# An antibody Fv against primosomal replication protein N

The binder covers a surface of primosomal replication protein N built mostly from β-strands, with a few loop residues alongside. Acidic, basic and hydrophobic side chains all share this face.

Target sequence: MTFPAAATNLIRLSGQILERGALRYTPAGVPVVEFRLVHQSEQEEAGAMRRVECEMPCVAVGPTANLLTGAQTGDGLHLGGFIAARSLKSRTPVLHVKTIEFLEGNPDGIQTKR

Starting Fv: VH: QVQLVQSGAEVKKPGASVKVSCKASGYNFRIHAYHWVRQAPGQGLEWMGRIFPKLNVTKYAPRLQDRVTMTRDTSTSTVYMELSSLRSEDTAVYYCARQKNRSMAYWGQGTTVTVSS VL: DVVMTQSPLSLPVTLGQPASISCKSSQSLVGPYGFSSLNWFQQRPGQSPRRLIYEVSNRDSGVPDRFSGSGSGTDFTLKISRVEAEDVGVYYCMQNFDSPYTFGQGTRLEIK

Here is the predicted structure of the unmutated complex.
């Protein structure tokens, strides 16, 4: 099975942490934090404004996971990453987080306090 | 020390509504999720839904979503579960529970709701 | 909905002897990094449920070490190494992998 090496899979999403799991480690020792992000916004679509809301399952793996160990429910984030299926048997999309910008107390979300 | 104190037992007629309260004390109310779980007489446990008070975000079991509403009052550190259009099969003990590590870690004492004609 | 099936439903045990409760899910509870979303609860007679174990094997604070959980994927086990009188009650597994969260039917543990 061959997959395109340079295919685009780039997601940016902002929202607030709904729930955050504990820091866990894979059998190979890689740190993992699973969390859910709630997104609420108004978006223009086909000339009309629409209210949109979703809960996005998220996972941070490796060094990114450590950035989340101090984060709490309600903290605002800008996330960047890619979408993948939850598992081989569950097709639920999960956002695999590569970049995190914390929003509370900082307009750009580069640094957070709390 | 986490404590969840629920409102008292209720007796209702079919077609009525019930609103059960759950007061959380001694901790930071807003940032924790609260679940509602019920147990009919002689039966197992049924998850009804949960609420995140800070963002007022809810999720309900699909079987109940047309009849259940979960709300909160941050000034009194209280979550509520309201179930409408009551039927005899809604007779149960209703529990609230606070989440920790993604599931129900701390439980209230339960509220008996009896629906009888 | 994910169906959780417990066995046995009734479990008479002699004090001091081990007990074992099986829980099976209708679908895998394992996420992309190998963690399974399975919990165990105890309900003593006349009391609210109490969580014993979360994420398969993590005991809650104050839960005796005679309780242990194991398993992965679809097959899970709660073990009590030496049953004490205070262990009488109903034990439930619960999945929190998919909404709605669902419980097994319960296993009634009794001292014979």
């Amino acid at each position: 099975m061959t997959f395109p090496a340079a295919a685009t899979n780039l997601i940016r999403l902002s929202g607030q942490i709904l729930e955050r799991g504990a820091l866990r480690y894979t059998p190979a020792g890689v740190p993992v934090v699973e969390f859910r992000l709630v997104h609420q916004s108004e978006q223009e679509e086909a000339g009309a404004m629409r209210r949109v809301e979703c809960e996005m399952p998220c996972v941070a793996v490796g060094p990114t996971a450590n950035l989340l160990t101090g984060a709490q429910t309600g903290d605002g984030l800008h996330l960047g990453g890619f979408i993948a299926a939850r598992s081989l048997k569950s097709r639920t999309p999960v956002l695999h987080v590569k970049t995190i910008e914390f929003l509370e107390g900082n307009p750009d979300g580069i640094q957070t306090k709390r | 020390q986490v404590q969840l104190v629920q409102s008292g037992a209720e007796v209702k007629k079919p077609g009525a509504s019930v609103k059960v309260s759950c007061k959380a004390s001694g901790y930071n109310f807003r940032i924790h999720a609260y679940h509602w779980v019920r147990q009919a007489p002689g039966q197992g446990l049924e998850w009804m839904g949960r609420i995140f008070p800070k963002l007022n975000v809810t999720k309900y079991a699909p079987r109940l979503q047309d009849r259940v509403t979960m709300t909160r009052d941050t000034s009194t550190s209280t979550v509520y579960m309201e179930l409408s259009s009551l039927r005899s099969e809604d007779t149960a003990v209703y529990y609230c529970a606070r989440q920790k590590n993604r599931s129900m870690a701390y439980w209230g004492q339960g509220t008996t709701v009896t629906v009888s004609s | 909905d994910v169906v959780m099936t417990q066995s046995p439903l009734s479990l008479p045990v002699t004090l001091g002897q081990p007990a074992s409760i099986s829980c099976k899910s209708s679908q895998s509870l394992v996420g992309p990094y190998g963690f399974s979303s399975l919990n165990w609860f105890q309900q003593r007679p006349g009391q609210s449920p109490r969580r014993l174990i979360y994420e398969v094997s993590n005991r809650d604070s104050g839960v005796p070490d005679r309780f242990s959980g194991s398993g992965s994927g679809t097959d899970f086990t709660l073990k009590i190494s030496r049953v004490e009188a205070e262990d009488v009650g109903v034990y439930y597994c619960m999945q929190n992998f998919d909404s709605p969260y669902t419980f097994g039917q319960g296993t009634r543990l009794e001292i014979k």

Binder residues carry H: for the heavy chain or L: for the light chain, and target residues have no prefix. Numbering runs sequentially along each chain, without an antibody scheme. Every gain, loss or lack of change described here is a computed estimate rather than a measurement, as is every structure.

Each mutant is made from and compared with the reference, the best design so far, which at first is the starting Fv.

## The valine patch and the acidic patch

Problem: The first mutant combines I to R at position H:31 with Y to K at position L:33. H:I31 only grazes T73, while L:Y33 lies against T26, V32, V59 and V61 and both touches and hydrogen-bonds to H96. What happens to binding?

Solution: The mutant is predicted to bind far worse, and it has no reliable pose from which to read new contacts. A charged lysine is probably a poor partner for three valines, although this pair cannot tell us what each substitution does alone.

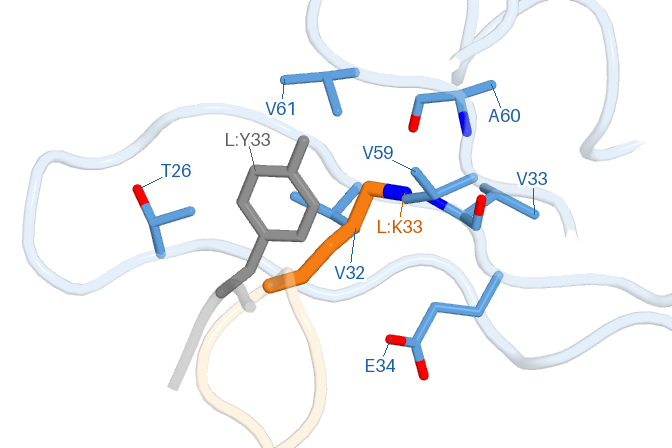
Y to K at position L:33, laid onto the reference pose, with the old side chain in gray, the new one in orange and target residues including T26, V32, V59 and V61 in blue. Here and below, any dashes link polar atoms that lie close in one sampled model; the text goes by what most predictions agree on, which may be fewer bonds.

Problem: Take R to Y at position H:102 with F to I at position L:97. H:R102 forms a salt bridge with E19, rests on G21 and E34, and hydrogen-bonds to the E34 backbone. L:F97 leans on R86 and hydrogen-bonds to it through its own backbone. Can the new side chains stand in?

Solution: Together they are expected to reduce affinity sharply, and the binding mode is uncertain. A rigid ring may fit badly where flexible arginine lay, or branched isoleucine may cover R86 less well than a flat ring.

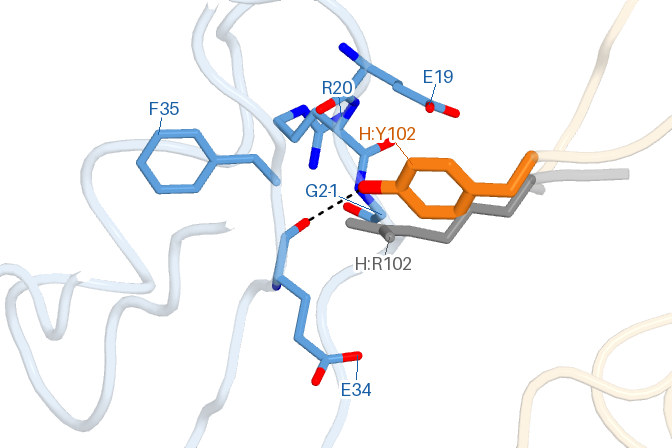
R to Y at position H:102, beside target residues E19, R20, G21, E34 and F35.

Problem: What if the same two residues, facing E19 and R86 respectively, become smaller, with R to G at position H:102 and F to N at position L:97?

Solution: This pair is predicted to be very harmful. No dependable structure emerges, but glycine has no side chain and asparagine has no ring, so lost packing at either site is a reasonable guess.

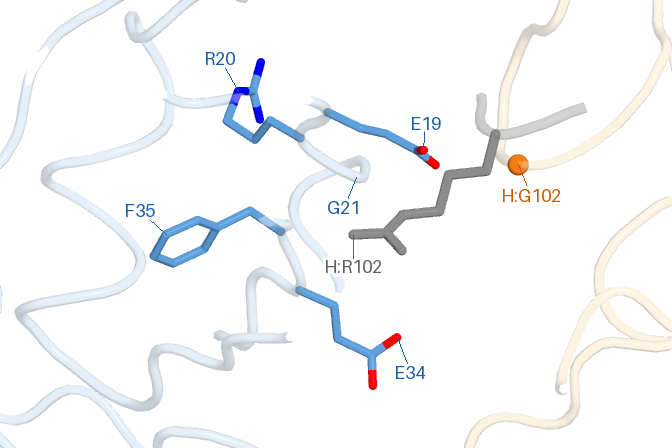
R to G at position H:102, with target residues E19, R20, G21, E34 and F35.

## The light chain at R86 and the valines

Problem: L:D98, in CDR-L3, forms a salt bridge with R86. What follows from D to Q at position L:98?

Solution: The substitution is predicted to diminish binding. The mutant cannot be placed with confidence, but here a single change is responsible. Glutamine is polar yet neutral, which suggests that the charge opposite R86 matters.

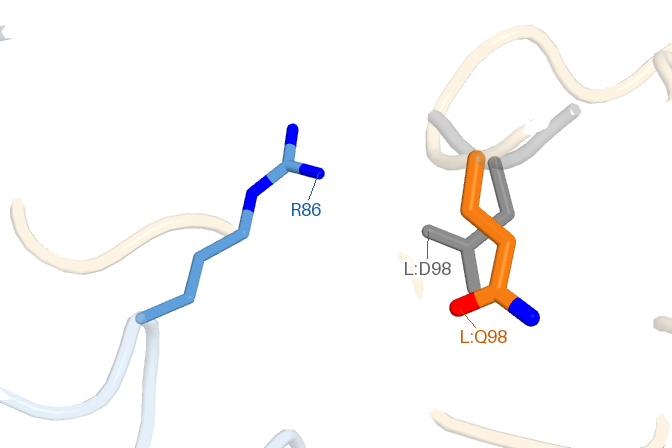
D to Q at position L:98, next to target residue R86.

Problem: Now pair N to F at position H:101 with Y to N at position L:33. H:N101 barely reaches A22, and L:Y33 covers the valine patch. How does adding a ring at one site and removing one at another work out?

Solution: Much weaker binding is predicted, with no trustworthy pose. Small, polar asparagine plausibly leaves the valines uncovered, though the two effects are not separated here.

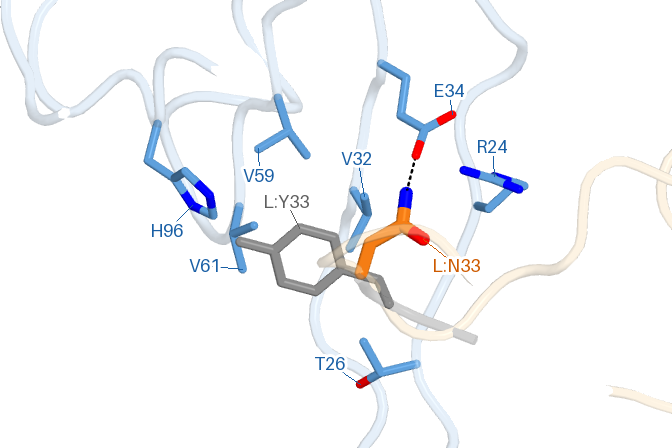
Y to N at position L:33, among target residues including T26, V32, V59, V61 and H96.

## CDR-H2 and the light-chain loops

Problem: Consider V to I at position H:57 with Y to F at position L:33. H:V57 sits against L18 and E55 of the target, and L:Y33 has its hydrogen bond to H96 as well as the valines. What do an extra carbon and a missing hydroxyl do?

Solution: They are expected to reduce affinity, and the new contacts remain unresolved. Phenylalanine cannot make tyrosine's side-chain hydrogen bond, and isoleucine may crowd its site. Either could contribute.

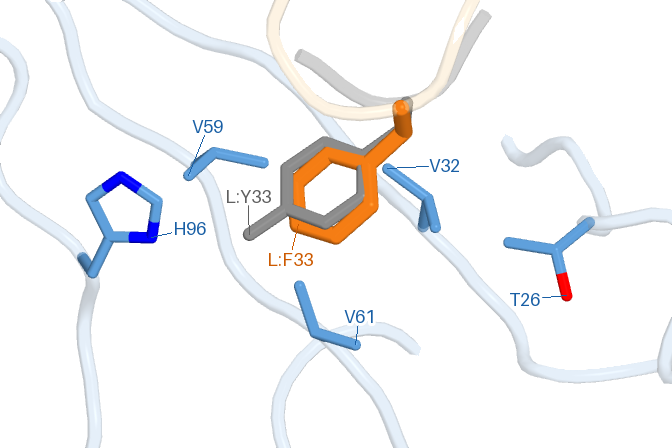
Y to F at position L:33, with target residues T26, V32, V59, V61 and H96.

Problem: Suppose we make V to E at position H:57, beside L18 and E55, and N to D at position L:58, where the asparagine just brushes R24. How does the target receive two new acids?

Solution: The prediction is a large drop in binding, so the starting Fv remains the reference. Without a reliable pose we can only infer a cause: glutamate at H:57 would put a negative charge next to both a leucine and another glutamate. The part played by L:D58 is unknown.

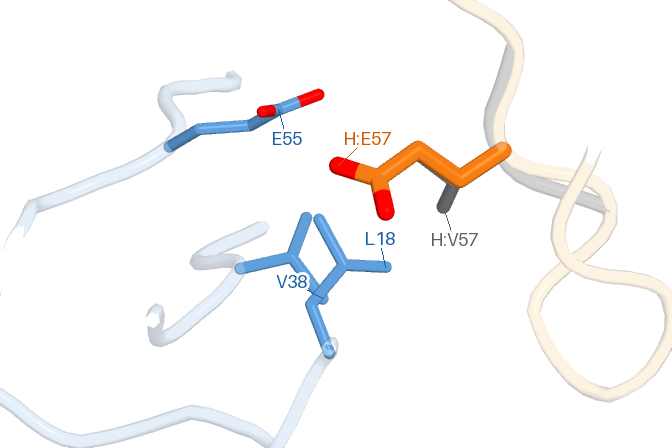
V to E at position H:57, laid onto the reference pose near target residues L18, V38 and E55.

## The CDR3 loops at A22 and R86

Problem: This mutant joins N to F at position H:101 to F to Y at position L:97. H:N101 hardly meets A22, and L:F97 lies along R86. Which way does binding move?

Solution: The pair is predicted to boost binding greatly, and both substitutions carry forward in the new reference. H:F101 packs against G21 and A22, while L:Y97 keeps the old contacts with R86 and adds a hydrogen bond to it. Elsewhere, H:I31 settles on Q72, H:R50 forms a salt bridge with E19, H:R102 meets R20, and L:Y33 loses contact with H96. Both the added packing and the hydrogen bond may help, and neither substitution can claim the credit alone.

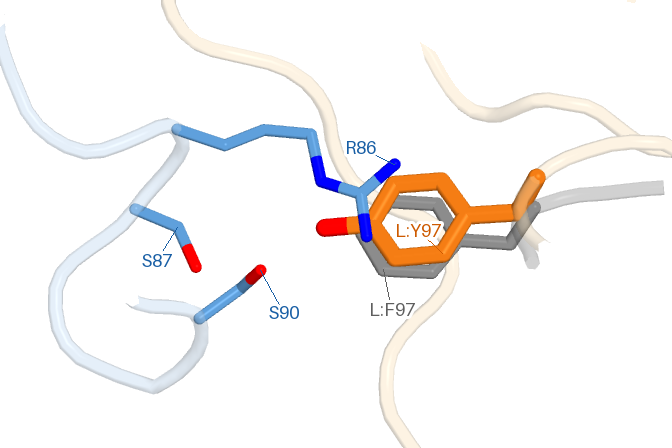
F to Y at position L:97, with target residues R86, S87 and S90.

## The heavy chain around L18 and T73

Problem: H:I31 now rests on Q72. What is the effect of I to L at position H:31?

Solution: This mutant is predicted to bind worse. Leucine only skims Q72 and T73, so moving the branch point probably loosens the fit.

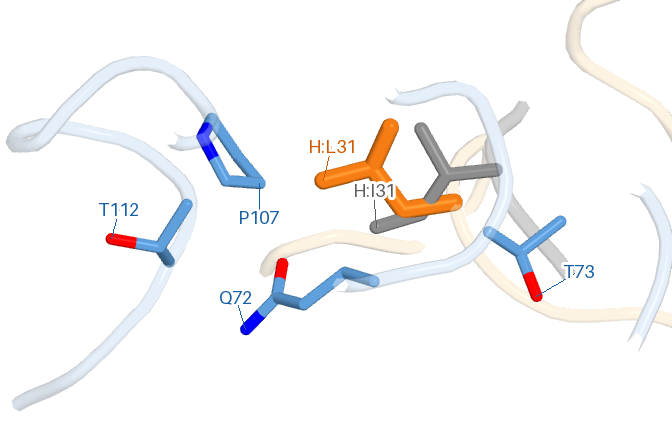
I to L at position H:31, near target residues including Q72 and T73.

Problem: H:F52 presses against the target's L18. How does F to L at position H:52 fare?

Solution: It is predicted to be harmless but no better, and the reference stays. Leucine keeps the L18 contact and also reaches T73, while H:R50 loses its salt bridge with E19. A hydrophobic side chain seems to suffice here, with or without a ring.

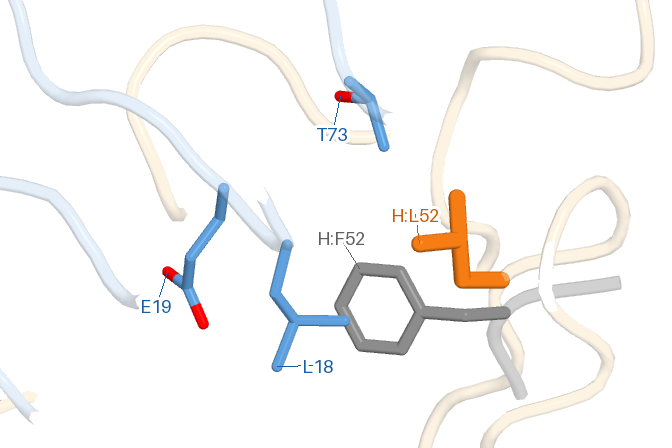
F to L at position H:52, with target residues L18, E19 and T73.

## The surroundings of R86

Problem: L:G31, in CDR-L1, makes glancing contact with R86. What would you expect from G to D at position L:31?

Solution: The substitution is expected to reduce affinity severely, and no convincing pose results. An acid near arginine sounds attractive, but there may be no room for a side chain, or the loop may need glycine's backbone freedom. The contacts do not settle the matter.

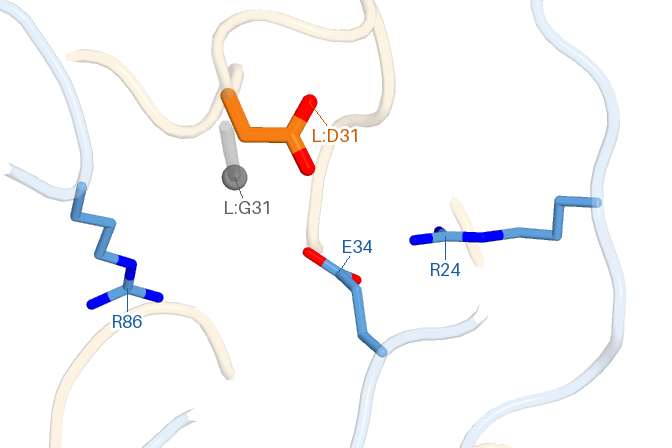
G to D at position L:31, with target residues R24, E34 and R86.

Problem: L:D98 still pairs with R86 in this reference. What about D to T at position L:98?

Solution: Threonine is predicted to diminish binding strongly, and its contacts cannot be assigned. Like glutamine, it removes the negative charge, so loss of the salt bridge is the likely shared cause.

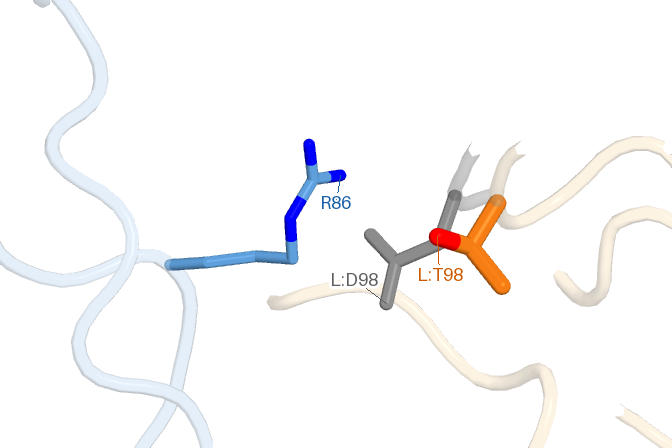
D to T at position L:98, next to target residue R86.

## The heavy chain at Q72 and E19

Problem: Return to H:I31, packed against Q72. What does I to R at position H:31 do on its own?

Solution: It is expected to enhance affinity, and this mutant becomes the reference. H:R31 forms a salt bridge with D75 and uses its backbone to hydrogen-bond to T73. H:F52 gains contact with G74, and H:Q99 bonds to the L18 backbone. H:R50 packs against L18, leaving both E19 and the like-charged R36. Arginine's reach and charge probably explain the gain. The result also points to L:K33 as the trouble in the first mutant, although the background differs.

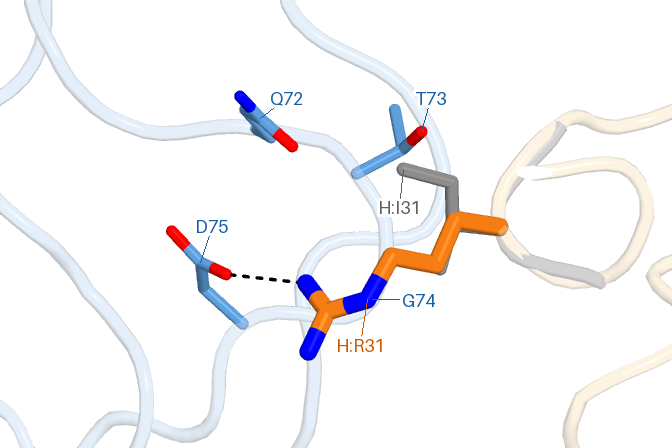
I to R at position H:31, with target residues Q72, T73, G74 and D75.

Problem: H:R102 now lies along E19, R20 and G21, forms salt bridges with E19 and E34, and sits near the positive R36. What comes of R to M at position H:102?

Solution: Predicted binding is about the same, so arginine is retained. Methionine packs against E19, R20, G21, E34 and F35. Broader packing and relief from repulsion by R36 may offset the lost salt bridges.

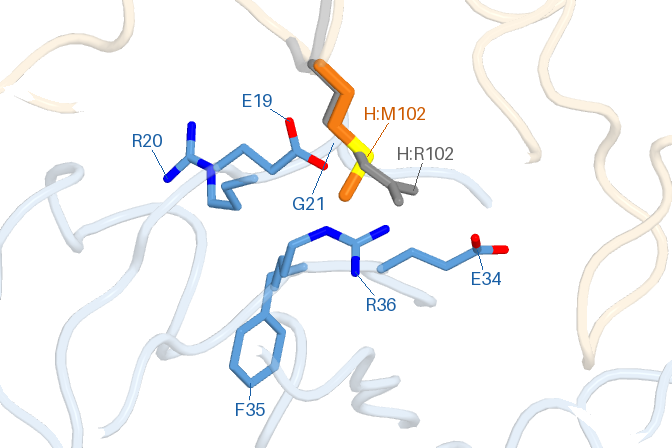
R to M at position H:102, with target residues E19, R20, G21, E34, F35 and R36.

## The whole interface

The best design of the series carries I to R at position H:31, N to F at position H:101 and F to Y at position L:97. It is predicted to bind far better than the starting Fv, and its interface is modelled with confidence.

Its sequence: VH: QVQLVQSGAEVKKPGASVKVSCKASGYNFRRHAYHWVRQAPGQGLEWMGRIFPKLNVTKYAPRLQDRVTMTRDTSTSTVYMELSSLRSEDTAVYYCARQKFRSMAYWGQGTTVTVSS VL: DVVMTQSPLSLPVTLGQPASISCKSSQSLVGPYGFSSLNWFQQRPGQSPRRLIYEVSNRDSGVPDRFSGSGSGTDFTLKISRVEAEDVGVYYCMQNYDSPYTFGQGTRLEIK

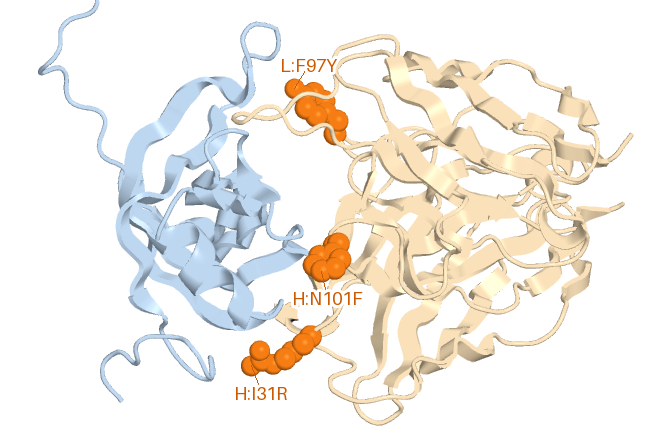
The final complex, with the target in pale blue, the binder in pale orange and the side chains that differ from the start as orange spheres.

So what does this target want? On the light chain, the predictions favor tyrosine at L:33 over the valine patch, and tyrosine at L:97 with aspartate at L:98 around R86. On the heavy chain, they favor arginine at H:31 to reach D75 and phenylalanine at H:101 over G21 and A22, though the benefit of that ring is seen only together with L:Y97. H:52 accepts either phenylalanine or leucine against L18, and H:102 accepts a long, flexible side chain, whether arginine or methionine.

The predictions argue against neutralizing L:98, putting aspartate in place of glycine at L:31, or using leucine at H:31. Less directly, because the evidence comes from paired substitutions, they favor keeping valine at H:57 and avoiding charged or small polar residues at L:33, nonaromatic residues at L:97, and glycine or tyrosine at H:102.